Mutating a minibinder against a phage tail assembly chaperone

The starting design is a 76-residue minibinder that rests against a helix and a neighboring strand of its target, the phage tail assembly chaperone protein (E, or 41 or 14) from Alphaproteobacteria.

Target sequence: MITEIRHIIFSNDELKLVFQTVPLEGFDPSRRIMRVQVVEGPPPSVRLQSDGVSGPRGELEVESYQLARLIVAYCREKRIPLPKDALKTIHAQGDALCFSIMSTLG

Starting design: NLSKKELRKRAKAILKDPKVREFAAKKGLDAEAFLVLLDPGFRMPSGKPLSKKEIKKLVKLLEKAYKAYRKAKKKQ

The two are predicted to dock like this:
């Protein structure tokens, strides 16, 4: 049995681009993201702080299933290959998010 | 009260129509990405697949987009 693993690490700054690129209900992409806080799980989640003009905190919590959707959609947009038969996971790595893709051959 | 398998079938049925796929993609619901998430091989950090509750939430997002598509089509 041969196992191949890819790790795609989304830095904190790259996560800002994810949220500005892929539509998310309740988030105005024209707003400046001040902070992306990765909350370690399991499961991981994210707290977004946009500039405070629109609300008391300007804070939005992104649940794990939405985070997964956004990451996968962003990979598609950037043409990052996602093999169909590979096991795929996301997990927090400090302030970054790691998307792991594991293939088993044979 | 739908099973995970039935929820996946519902999502696939909604995504069969190319015009629905195009409309949903504009709302961040790319069809290929959605199918990746619904695949049993997609695992949360716990090592477990998406829960039925999580799959329901994803399918609800897609159904909301489909409903919006239907309303937009009727205004034409």
């Amino acid at each position: 049995m041969i196992t191949e693993i890819r790790h795609i690490i989304f830095s904190n700054d790259e996560l800002k681009l994810v949220f500005q690129t892929v539509p998310l209900e309740g988030f105005d992409p024209s707003r400046r993201i001040m902070r992306v806080q990765v909350v370690e799980g399991p499961p991981p989640s994210v707290r977004l702080q946009s500039d405070g003009v629109s609300g008391p905190r300007g804070e939005l919590e992104v649940e794990s299933y939405q985070l997964a959707r956004l990451i996968v959609a962003y990979c598609r947009e950037k043409r990052i290959p996602l093999p169909k038969d590979a096991l795929k996971t996301i997990h927090a790595q400090g302030d970054a998010l790691c998307f792991s893709i594991m293939s088993t051959l044979g | 009260n739908l099973s995970k398998k039935e929820l996946r079938k519902r999502a696939k049925a909604i995504l069969k129509d190319p015009k629905v796929r195009e409309f949903a993609a504009k709302k961040g619901l790319d069809a290929e990405a959605f199918l990746v998430l619904l695949d049993p091989g997609f695992r949360m950090p716990s090592g477990k697949p998406l829960s039925k509750k999580e799959i329901k939430k994803l399918v609800k997002l897609l159904e909301k987009a489909y409903k919006a598509y239907r309303k937009a089509k009727k205004k034409q």

The binder's third helix lays A33, V36 and L37 around target V72, while its fourth helix covers target Y65. The loop between them forms backbone hydrogen bonds with target K88, and binder D30 pairs with target R76. All structures, and all verdicts on binding, are computed rather than measured. Each variant mutates the working design, the best binder so far.

Variant 1. Problem: Estimate whether E54D improves, impairs or maintains binding. Solution: It likely improves binding. This fourth-helix residue touches target Y65 before and after, keeping its charge on a shorter side chain. Elsewhere, binder D30 adds close contact to its salt bridge with target R76, though the local contacts do not explain the gain. E54D is kept.

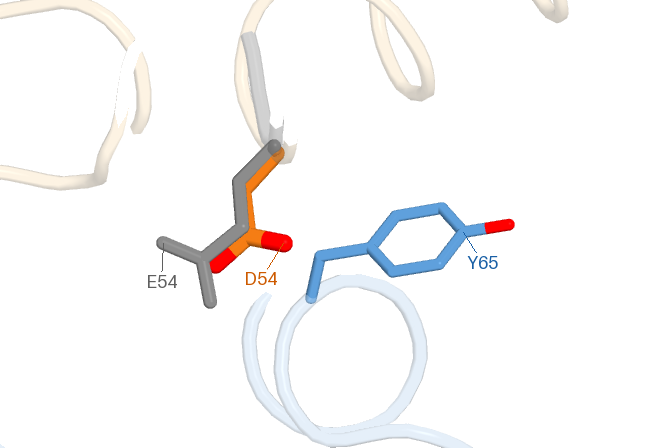
E54D beside target Y65, with the old side chain gray, the new one orange and the target blue. Only one of the repeated predictions is pictured each time, with dashes for its possible hydrogen bonds; the description keeps to bonds found in a majority of the models.

Variant 2. Problem: True or false: relative to the working design, L37M would favor binding. Solution: True, by prediction. In the third helix, leucine meets target A68, R69 and V72; methionine trades V72 for Y65, perhaps through its longer, flexible reach. Binder F34 gains target R69 and binder M44 gains target Y65, while binder L58 loses both and G28 loses its hydrogen bond. L37M joins the working design.

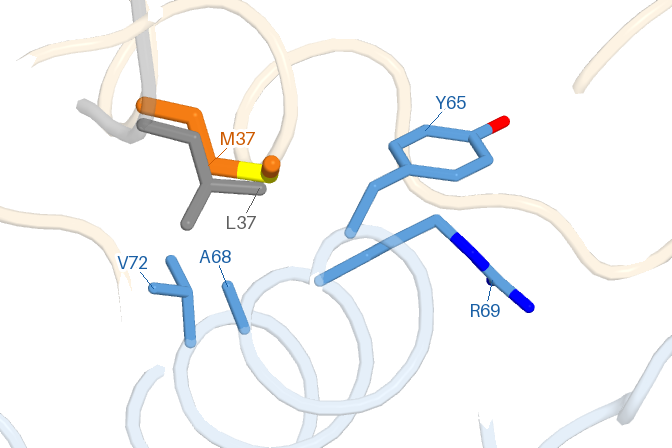
L37M with target Y65, A68, R69 and V72.

Variant 3. Problem: Does R43P+L61V sacrifice binding strength? Solution: Yes, much predicted strength is lost, and no reliable complex emerges. Binder R43, in the central loop, lies against target L87 and T89 and bonds to the backbone of target K88. Proline lacks an amide hydrogen and could disrupt that pairing. Binder L61 only grazes target Y65, but its share of the loss is unknown.

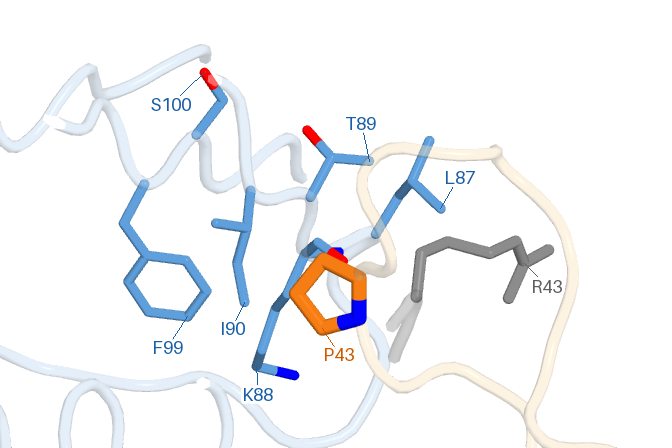
R43P overlaid on the earlier pose, with target L87, K88, T89, I90 and F99.

Variant 4. Problem: Does K4I bring about stronger binding than the working design's? Solution: No, modelled binding weakens sharply, and the binder cannot be placed with confidence. K4 sits in the first helix with no lasting hold on the target, so contacts do not explain this result.

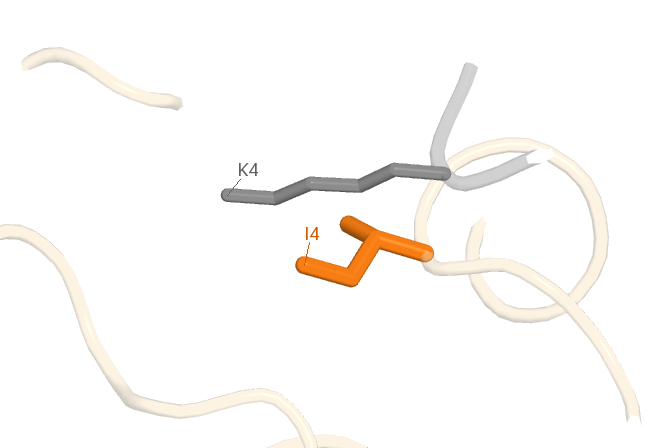
K4I, with no target residue close enough to draw.

Variant 5. Problem: Is the F34V variant a stronger binder? Solution: No, it is predicted to be weaker. The third-helix ring lies against target Y65 and R69, whereas the smaller valine only brushes Y65, probably leaving a gap. Binder G28 regains its hydrogen bond to target R69, but binder D30 loses its contact and salt bridge with target R76.

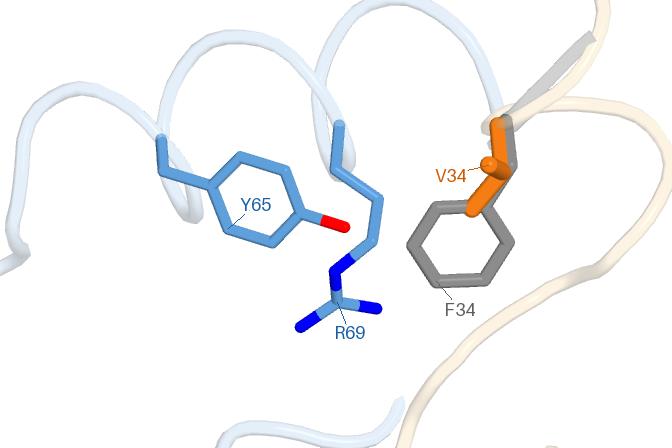
F34V with target Y65 and R69.

Variant 6. Problem: Estimate whether M37L+L61A improves, impairs or maintains binding. Solution: It likely impairs binding greatly. Leucine keeps target A68 and R69 but drops Y65, and alanine removes the fourth-helix L61's light touch on that tyrosine. Binder G28 and L58 recover their starting contacts, but F34 lets go of target R69, and binder F42 of target V72 and F99. Leucine already trails methionine in variant 2, and L61A may add to the cost.

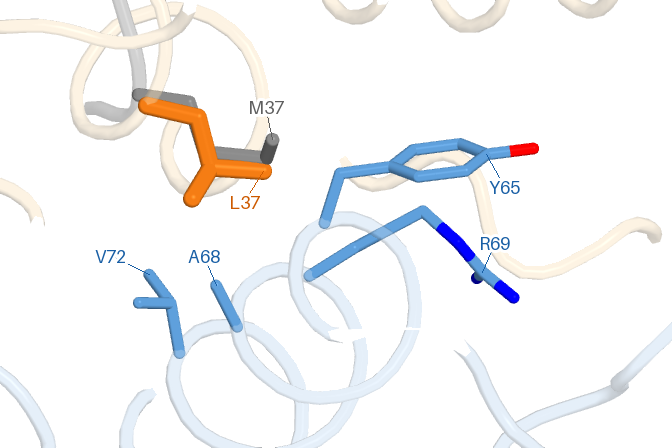
M37L with target Y65, A68, R69 and V72.

Variant 7. Problem: True or false: relative to the working design, M37S would favor binding. Solution: False; it is expected to disfavor binding heavily, and no dependable pose is found. Methionine spans target Y65, A68 and R69. Serine is probably too small and polar to cover this patch.

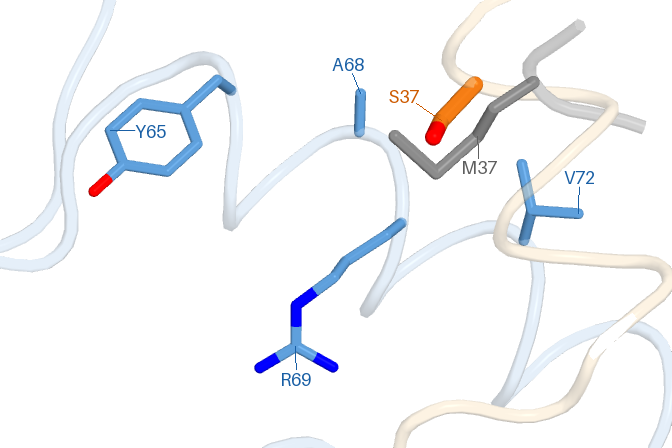
M37S with target Y65, A68, R69 and V72.

Variant 8. Problem: Does L29I+M44L sacrifice binding strength? Solution: Yes, computed strength falls steeply, and the docking becomes uncertain. Both positions are in loops: L29 skims target P23 and R69, while binder M44 rests on target S64, Y65 and A68. The replacements remain hydrophobic, suggesting that shape matters at one or both sites.

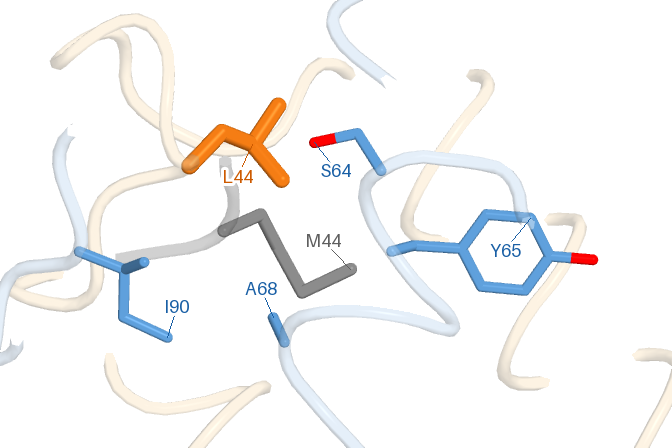
M44L with target S64, Y65, A68 and I90.

Variant 9. Problem: Does R43K bring about stronger binding than the working design's? Solution: No, predicted binding is far weaker, with no trustworthy placement. Lysine preserves the positive charge, so arginine's length or flat guanidinium group may be what suits the surface at target L87 and T89.

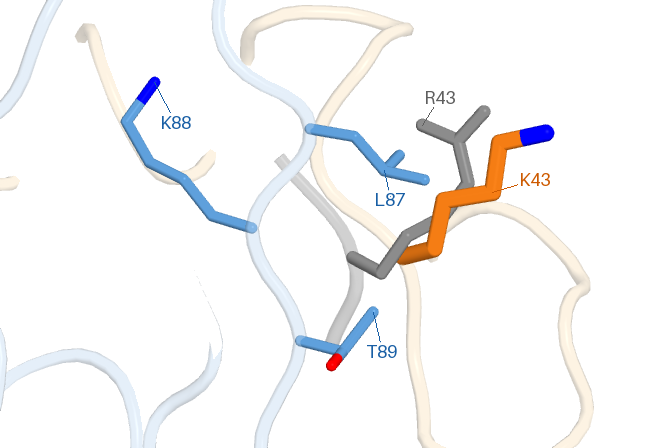
R43K with target L87, K88 and T89.

Variant 10. Problem: Is the R43N variant a stronger binder? Solution: No, it is modelled as much weaker. Asparagine keeps the backbone bond to target K88 and contact with T89, but no longer reaches L87. Nearby, binder M44 loses target Y65 and binder P45 loses target S64; gains at binder G28, L29 and F42 do not compensate. Backbone pairing alone appears insufficient.

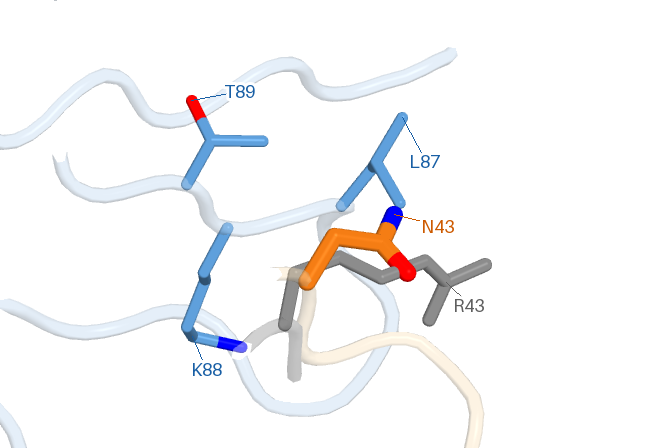
R43N with target L87, K88 and T89.

Variant 11. Problem: Estimate whether F42W+M44G improves, impairs or maintains binding. Solution: It likely impairs binding severely, leaving no convincing complex. Binder F42 nestles between the target's helix and strands, among A68, V72, K88 and F99. Tryptophan may crowd that pocket, while glycine removes the side chain covering target S64, Y65 and A68 and may loosen the loop. Either could be responsible.

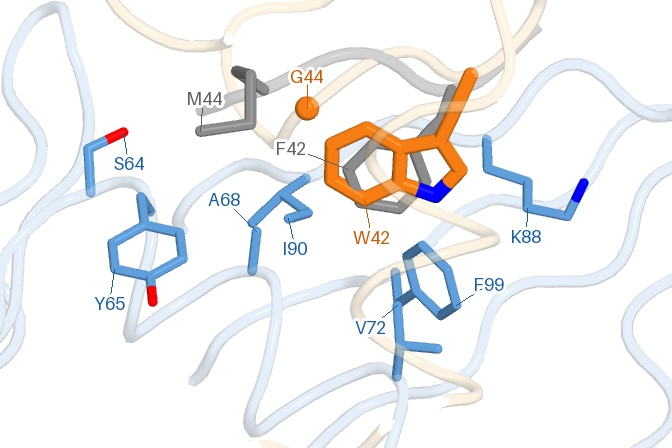
F42W+M44G overlaid on the earlier pose, with target S64, Y65, A68, V72, K88 and F99.

Variant 12. Problem: True or false: relative to the working design, F42I+R43L would favor binding. Solution: False; predicted binding is far poorer, and the pose is unresolved. Isoleucine takes the aromatic ring away from the pocket by target F99, and leucine replaces the arginine along target L87 and T89. Other substitutions of R43 are costly alone, so the effect of F42I remains unclear.

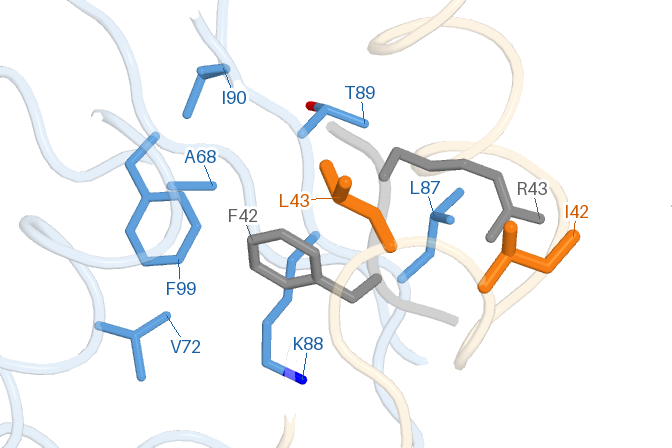
F42I+R43L with target A68, V72, L87, K88, T89 and F99.

Variant 13. Problem: Does D30T+E32D sacrifice binding strength? Solution: Yes, a large loss is predicted, with no settled binding mode. Binder D30, in a loop, and E32, in the third helix, both touch target R76. Threonine cannot make D30's salt bridge, and aspartate shortens the reach of position 32, so the pair plausibly loosens the hold on that arginine.

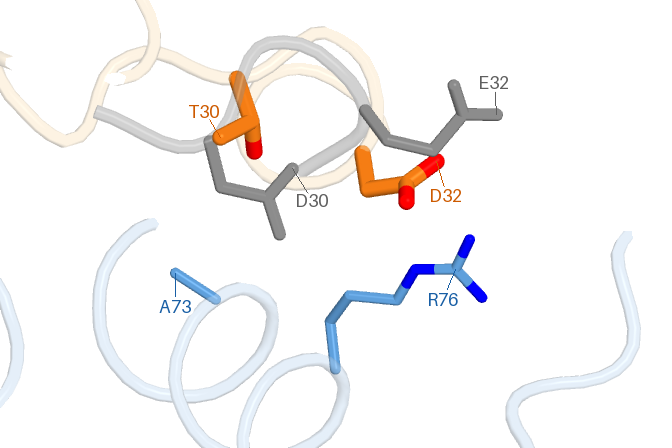
D30T+E32D with target A73 and R76.

Variant 14. Problem: Does M44R bring about stronger binding than the working design's? Solution: No, computed binding weakens greatly, and the binder's position is uncertain. Methionine offers a neutral surface to target S64, Y65 and A68. Arginine brings a charge that is probably costly to bury there.

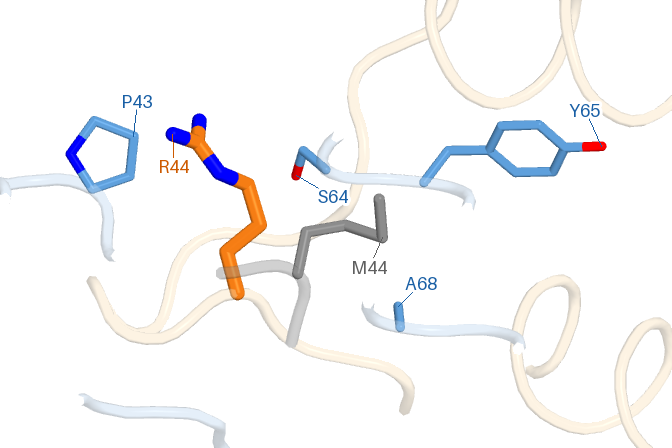
M44R overlaid on the earlier pose, with target P43, S64, Y65 and A68.

Variant 15. Problem: Is the F34V+M37V variant a stronger binder? Solution: Yes, it is predicted to be far stronger. Both third-helix positions give up target Y65: V34 meets target R69, and binder V37 covers target A68, R69 and now V72. Binder L29, D30 and F42 gain target R69, A73 and I90, respectively, while binder F42, R43 and M44 lose target V72, T89 and Y65. F34V alone is unfavorable, so its effect or its cost is changed by M37V; two compact side chains may let the helix seat more snugly. M37V is untested alone. Both mutations are kept.

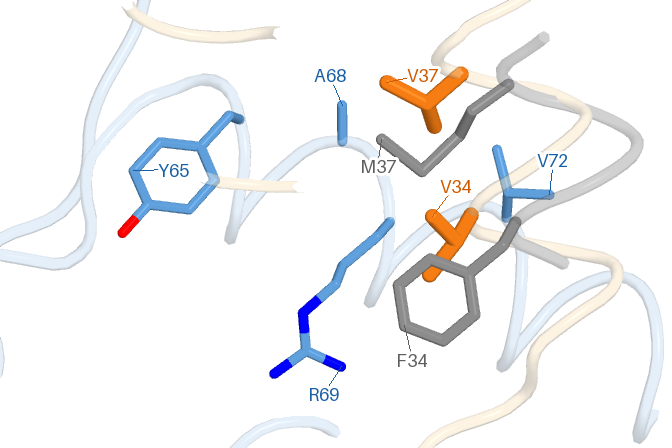
F34V+M37V with target Y65, A68, R69 and V72.

Variant 16. Problem: Estimate whether V36I+L58F improves, impairs or maintains binding. Solution: It likely impairs binding by a wide margin. In the third helix, isoleucine keeps valine's contacts with target V72 and K88. In the fourth, phenylalanine keeps target Y65 and adds R69. Binder F42 regains target V72, but binder V37 and L61 both lose target R69. Extra bulk at either site may disturb the neighbors' fit.

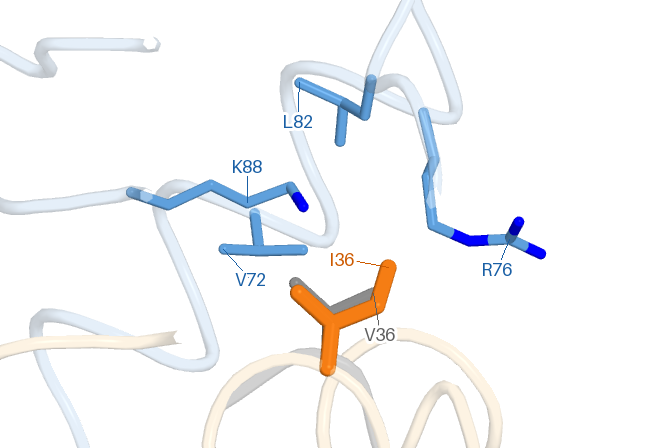
V36I with target V72, R76, L82 and K88.

The best design is variant 15, which carries F34V+L37V+E54D relative to the start and is predicted to bind far better, with a confidently modelled interface.

Final design: NLSKKELRKRAKAILKDPKVREFAAKKGLDAEAVLVVLDPGFRMPSGKPLSKKDIKKLVKLLEKAYKAYRKAKKKQ

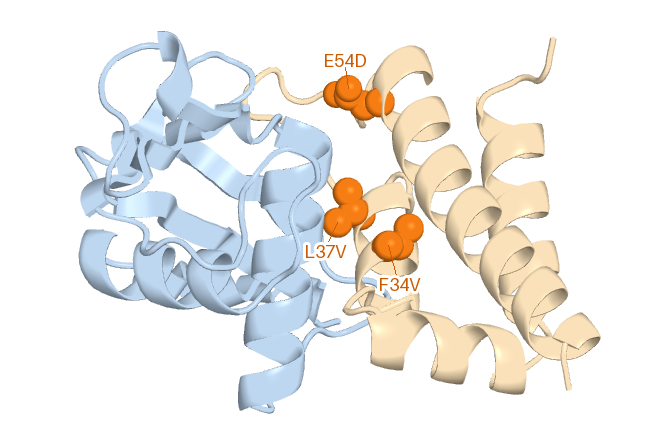
The final complex, with the target pale blue, the binder pale orange and side chains that differ from the start as orange spheres.

Against the target helix at A68, R69 and V72, the predictions favor a compact hydrophobic binder face: A33, V36, and valines at 34 and 37 together. In the binder's central loop, they favor G41 and R43 pairing with the backbone of target K88, phenylalanine at 42 beside target I90 and F99, and arginine at 43 reaching target L87. Methionine fares best at binder position 44, although it makes no steady contact in the final model.

Around this core, the favored binder has aspartate at 54, hydrogen-bonded to target S64 despite the like charge of nearby E63, and leucines at 58 and 61 against target Y65 and R69. Binder D30, K57 and K64 form salt bridges with target R76, E63 and E25, respectively.

The predictions argue against replacing binder R43, and against serine at 37, arginine at 44, isoleucine at 4, or valine at 34 beside methionine at 37. On the evidence of paired mutations only, they also disfavor altering F42, changing the acids at 30 and 32, and adding bulk at 36 and 58.